# Nanobody variants against a bacterial RNA-binding S4 domain-containing protein

The target is a bacterial RNA-binding S4 domain-containing protein.

Target sequence: MADAPKSVRIDKWLWAARMFKTRSSASTACSAGHVKIDGESVKASKGVKPGDRIDVLTPGGPRELEVVALGERRGPASVARTLYVDHTPAPPPKEERVVVAERERGAGRPKKKELRELRKLRGY

Starting nanobody, numbered sequentially along the chain: EVQLVESGGGLVQPGRSLTLSCAASGFTVEIEIMGWYRQAPGKQRELVAAIVEGGPNSADSVKGRFTISRDNAKNSIYLQMNSLRPEDTALYYCAARTTTSPHLYWGQGTQVTVSS

Predicted complex (target, then binder):
């Protein structure tokens, strides 16, 4: 008898959703505090269910994911996409505010001090 | 020309039922996710229910009072909302994602107000 899972570990789910290349990377991200539900870091064994909002820092940047379906196997990208909806904010429309790319003309490369502080904030 | 058109919202008394409808038109590729979201004043938008490719998989209403269904022939989804409470007052959005786009398409929303 094939049972549908009632919940899936968040590290497996993130791997199945292709947010990380390996299950080990997903588990490590949980241990590093890069995976949060309701603003709180979660352990790799945390079970997820449809409707959960997950804030995850991936190598490609922060993502705000919403669980739509459970999966614990890694299939092709087309299947992985059906597990979640990505709510990561796009940059605001320009009509409301001017977003300076923080890199002003003439600023050039960030100074060493600024780069060091950025690395501390990202945790990678 | 892609459109999602919600209907069925309105003002209802607590304890009553309401059915929301969302009709999709103008899509030239398969829709892999359709669902309902809601946003109450001062709150974050939240998933209510969704159907993914391959059937309802699927998030159901968190309270078990809401049921999503789909009519593939009409390219439409429905949200049956039973035993409505004032806390269900929100703007309800239909959303869809196609197989070839990372972009969610959103309807304009239909207001549901549950009040005496």
């Amino acid at each position: 008898m094939a049972d549908a899972p009632k919940s899936v570990r968040i590290d497996k789910w993130l791997w199945a959703a292709r947010m990380f290349k390996t299950r080990s990377s997903a588990s490590t991200a949980c241990s590093a505090g890069h995976v949060k539900i309701d603003g709180e870091s979660v352990k790799a064994s945390k079970g997820v269910k449809p409707g959960d909002r997950i804030d995850v820092l991936t190598p490609g940047g922060p993502r705000e994911l919403e669980v739509v379906a459970l999966g614990e196997r890694r299939g092709p990208a087309s299947v992985a996409r059906t597990l979640y909806v990505d709510h990561t904010p796009a940059p605001p429309p320009k009509e409301e505010r001017v977003v300076v790319a923080e890199r002003e003309r003439g600023a050039g490369r960030p100074k060493k001090k600024e780069l060091r502080e950025l690395r501390k904030l990202r945790g990678y | 020309e892609v459109q999602l058109v919600e209907s069925g919202g309105g003002l209802v008394q607590p304890g009553r039922s309401l059915t929301l409808s969302c009709a999709a038109s103008g899509f030239t590729v398969e829709i892999e996710i359709m669902g309902w979201y809601r946003q109450a004043p001062g709150k974050q938008r939240e998933l209510v229910a969704a159907i993914v490719e391959g059937g309802p998989n699927s998030a159901d209403s968190v309270k078990g009072r809401f049921t999503i269904s789909r009519d593939n022939a009409k390219n439409s989804i429905y949200l049956q909302m039973n035993s409505l409470r004032p806390e269900d007052t929100a703007l309800y959005y239909c959303a869809a994602r196609t197989t070839t786009s990372p972009h969610l398409y959103w309807g304009q929303g239909t207001q549901v107000t549950v009040s005496s």

Every structure and effect described here comes from a computed prediction of the interface, not from measurement.

## The CDR loops and target R81 and T82

The variant V29A/E53L is a better predicted binder than the start. Neither position 29 in CDR1 nor position 53 in CDR2 holds a steady contact with the target, before or after. Elsewhere, binder E32 gains packing against target R81, while binder N57 loses its packing against target A69. These contacts do not clearly explain the gain, and neither change can be credited alone. Both are kept in the template, the best design so far, on which each new variant is built.

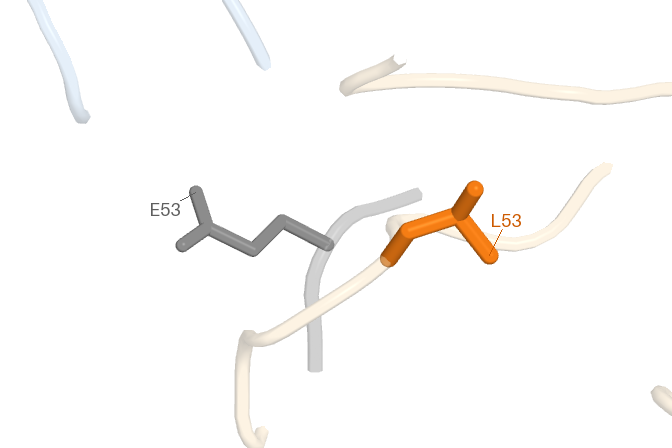
Close-up of E53L, with the old side chain gray and the new one orange; target residues, blue in other close-ups, are too distant to be drawn. In every panel, a dashed line is a polar contact in that particular model; only those that persist from model to model count as bonds in the text.

E32N/L104M is predicted to weaken binding greatly. In the template, binder E32 in CDR1 forms a salt bridge with R81 on a target helix, and binder L104 in CDR3 rests against V85 on a target strand. The variant has no reliable pose. Neutral asparagine cannot keep the salt bridge, which is a plausible cause, although methionine may also contribute.

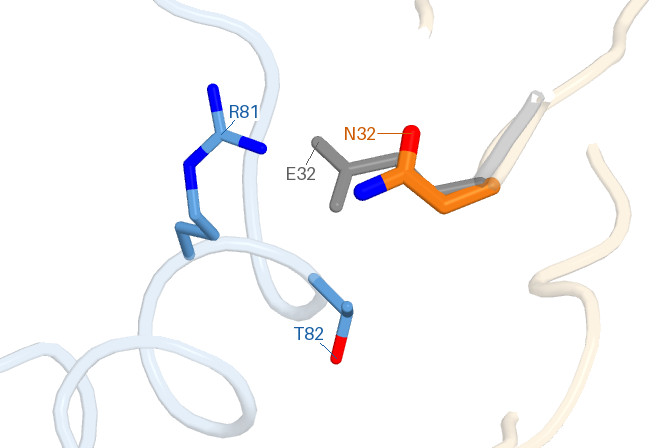
E32N laid onto the template's pose, with target R81 and T82.

E32D is predicted to strengthen binding. Aspartate keeps the salt bridge with target R81 but gives up glutamate's packing against it. In CDR3, binder R97 now packs against that arginine, and binder T98 gains a backbone hydrogen bond to it. The shorter acid may hold the arginine where CDR3 can reach it more easily. D32 joins the template.

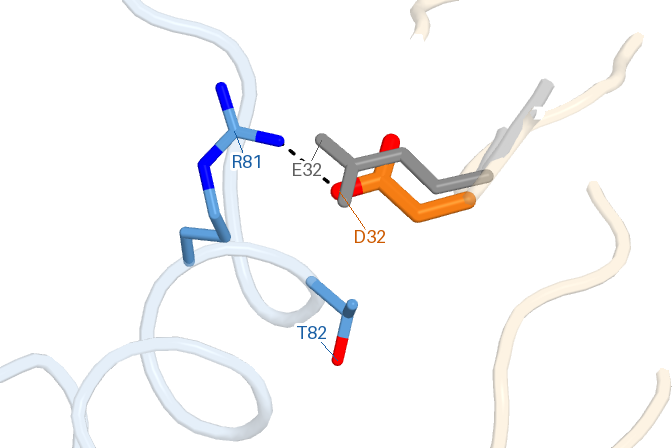
E32D with target R81 and T82.

With V52K, the nanobody is expected to be a far weaker binder. The template's valine, in CDR2, lies against target T82, whereas the lysine variant cannot be placed with confidence. A long, charged side chain probably suits this small packing site poorly.

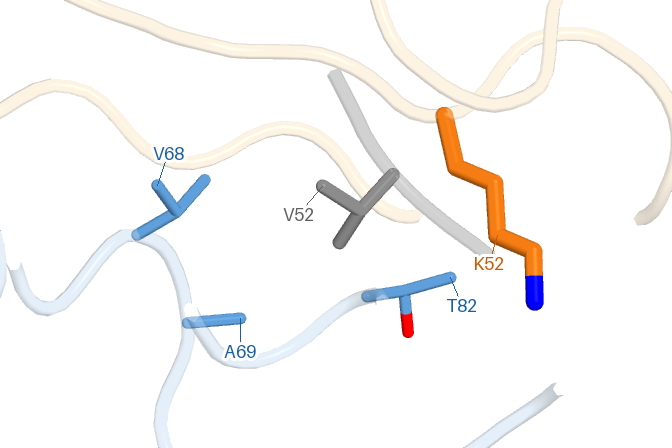
V52K laid onto the template's pose, with target V68, A69 and T82.

V52L/R97Y is a much poorer predicted binder. It enlarges the side chain facing target T82 and removes binder R97, which hydrogen-bonds to the backbone of target R81 and Y84. No dependable pose emerges. Leucine may crowd its site, and tyrosine is unlikely to reproduce arginine's hydrogen bonds, but the two effects cannot be separated.

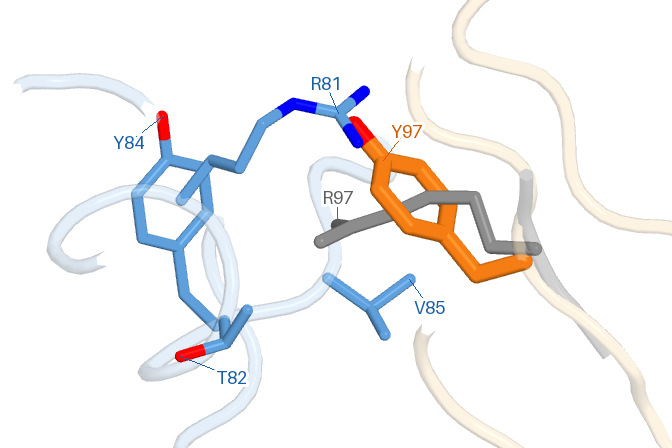
R97Y laid onto the template's pose, with target R81, T82, Y84 and V85.

## CDR3 and its partners around target V85 and R81

L104S is predicted to weaken binding sharply. The binder's leucine covers target V85, and with serine in its place the pose becomes uncertain. This single change suggests that the nonpolar contact matters and that a small, polar side chain cannot supply it.

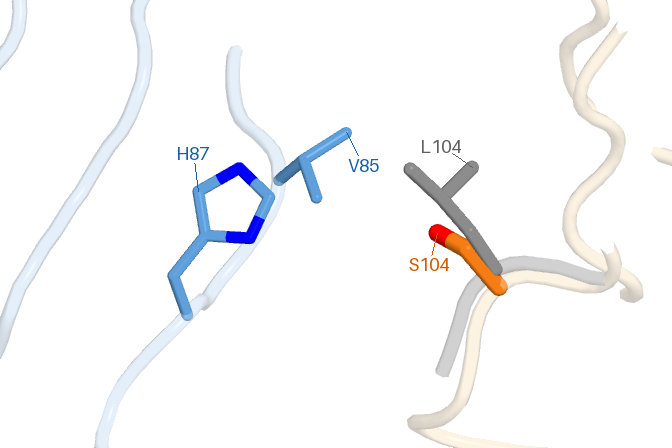
L104S laid onto the template's pose, with target V85 and H87.

T99D leaves predicted binding about the same. Threonine and aspartate at this CDR3 position both only graze target R81, although binder V62 gains packing against target P50. The added negative charge forms no salt bridge, so merely lying near the arginine seems insufficient. The template keeps T99.

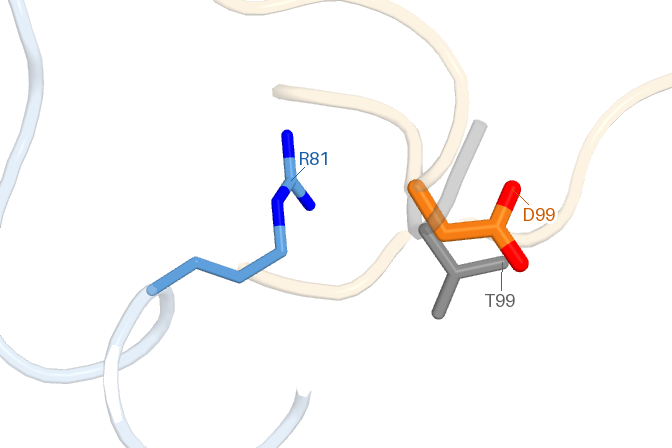
T99D with target R81.

D32Q is expected to make a far weaker binder. The salt bridge to target R81 is no longer possible, and the variant has no trustworthy pose. Glutamine is about the size of the glutamate tolerated here, which points to the missing negative charge as the likely cause.

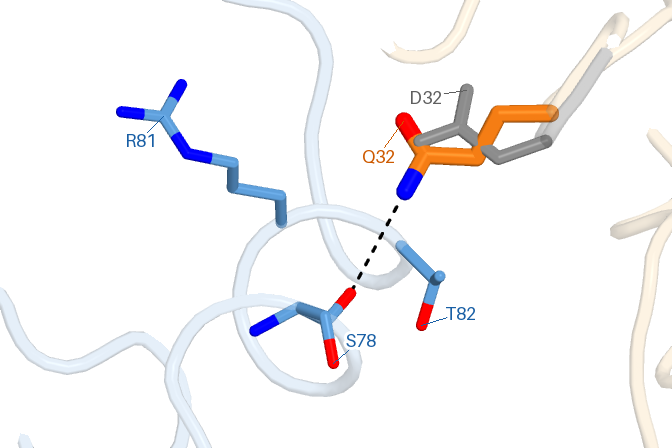
D32Q with target S78, R81 and T82.

L104N is a much poorer predicted binder. Leucine's contact with target V85 again gives way to an uncertain pose. Asparagine is much closer to leucine in size than serine is, so the site appears to need nonpolar character as well as bulk.

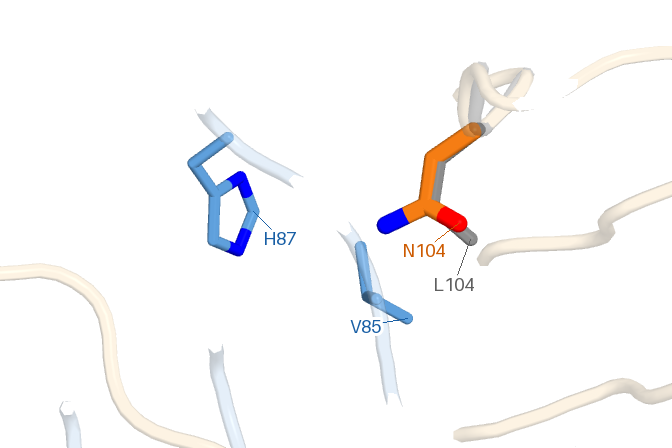
L104N laid onto the template's pose, with target V85 and H87.

N57F/S101W is predicted to weaken binding severely. In the current template, binder N57 in CDR2 lies against target A69, and binder S101 in CDR3 makes a backbone hydrogen bond to target R81. With aromatic rings at both positions, the nanobody cannot be placed reliably. Either ring could be too bulky for its site.

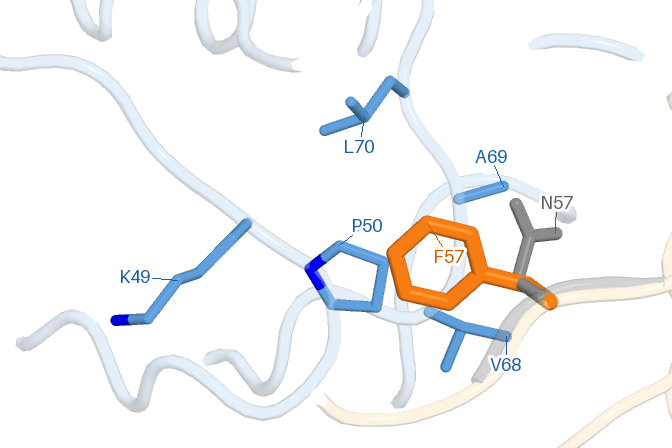
N57F laid onto the template's pose, with target K49, P50, V68, A69 and L70.

R97K/S101G is expected to be a much weaker binder. The pose shifts, and binder K97 only brushes target R81 and Y84, whose backbone the arginine hydrogen-bonds. Binder G101 has no steady contact, and binder T98 loses its backbone hydrogen bond to target R81. Lysine keeps the charge but lacks arginine's flat array of hydrogen-bond donors, while glycine may loosen the loop. Either could undo this network.

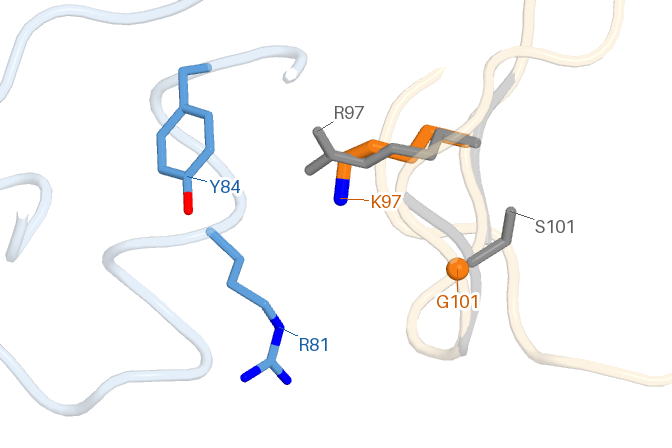
R97K/S101G with target R81 and Y84, the old binder laid onto the new pose.

## CDR2 along target P50, V68 and A69

S58Y is predicted to strengthen binding. Serine at this CDR2 position has no steady target contact, and tyrosine only just reaches target P50. Its neighbour, binder N57, gains packing against target V68. The benefit may therefore be indirect, with the ring helping CDR2 settle against the target loop. Y58 is carried into the template.

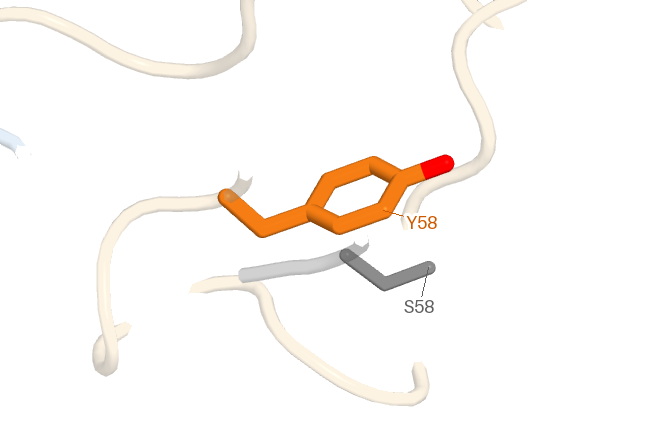
S58Y, with no target residue close enough to be drawn.

A50F is a poorer predicted binder. Alanine in CDR2 scarcely meets target V68, whereas phenylalanine packs against it. Binder L47 trades its contact with target P50 for target E66 and V68, binder L53 gains target T82, and binder I33 loses target V68. The ring may fill space at the cost of better-placed contacts around it.

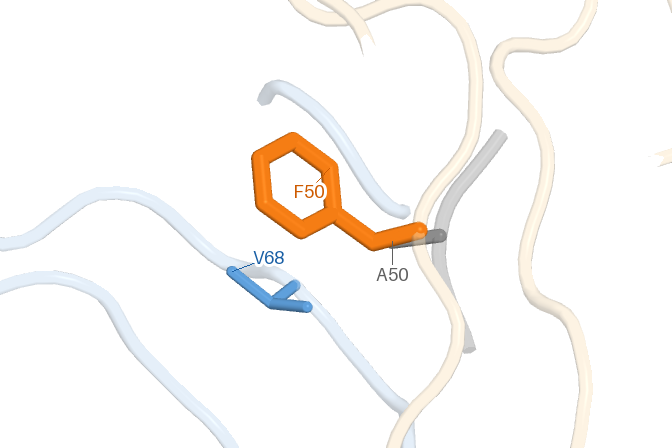
A50F with target V68.

Y58I/L104W is predicted to weaken binding greatly. It replaces both the tyrosine near target P50 and the leucine on target V85, leaving no convincing pose. Tryptophan is largely nonpolar but may be too big for the leucine's site, and losing the tyrosine may add to the cost.

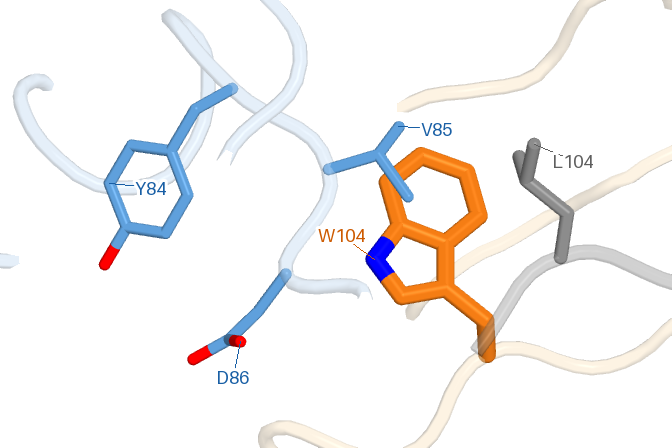
L104W with target Y84, V85 and D86.

With N57H, the nanobody is expected to be a weaker binder. Histidine packs against target V68 and A69 just as asparagine does, so the contacts do not explain the loss.

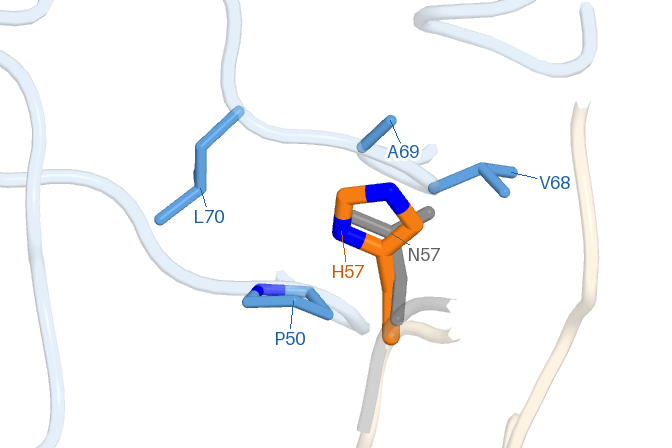
N57H with target P50, V68, A69 and L70.

N57S/L104G is a far poorer predicted binder. Binder S57 stays against target A69 and hydrogen-bonds to the backbone of target V68, while binder G104 loses the contact with target V85. Binder L47 and L53 gain packing against target V68 and T82, respectively, without making up the difference. The single changes at position 104 make the missing leucine the likelier cause, though serine's own effect is not isolated.

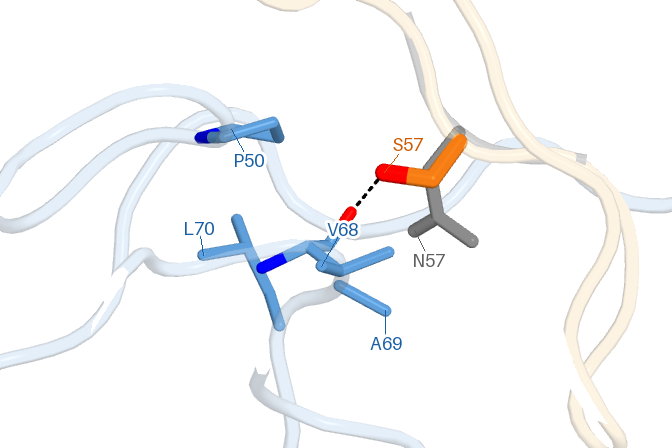
N57S with target P50, V68, A69 and L70.

## The whole interface

The best design overall carries V29A/E32D/E53L/S58Y. It is a far better predicted binder than the start, and its interface is modelled with confidence.

Final sequence: EVQLVESGGGLVQPGRSLTLSCAASGFTAEIDIMGWYRQAPGKQRELVAAIVLGGPNYADSVKGRFTISRDNAKNSIYLQMNSLRPEDTALYYCAARTTTSPHLYWGQGTQVTVSS

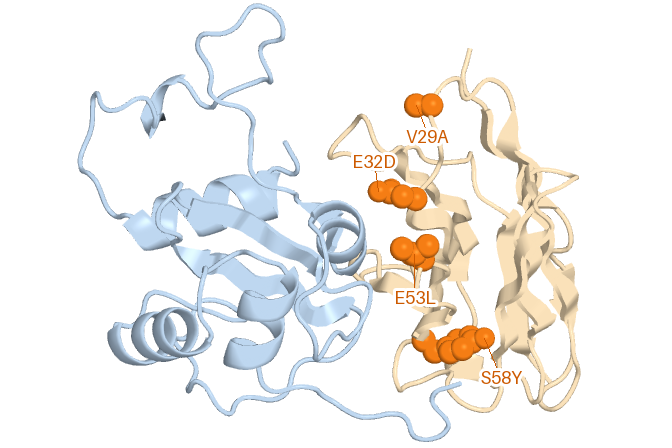
The final complex, with the target pale blue, the binder pale orange and the side chains that differ from the start as orange spheres.

The predictions favor a binder that surrounds target R81 and covers target V85. Binder position 32 calls for an acid, with aspartate preferred to glutamate. Arginine is favored at binder position 97, where it hydrogen-bonds to the target backbone despite the like charge nearby, and binder T98 and S101 add backbone hydrogen bonds to target R81. Moderately sized nonpolar side chains suit the packing sites: binder L104 on target V85, and binder V52 on target T82.

Along the target's loops, the predictions prefer a small alanine at binder position 50, asparagine at 57 and tyrosine at 58. The final model also places binder I33 against target V68 and T82. From the binder's framework, Y37 hydrogen-bonds to target E66, L47 lies against target P50 and G51, and D60 forms a salt bridge with target K49, though no variant tests these positions.

The clearest things to avoid in the binder, by these predictions, are a neutral amide at 32, serine or asparagine at 104, lysine at 52, phenylalanine at 50 and histidine at 57. Replacing binder R97 or S101 also looks risky, although that evidence comes only from paired changes.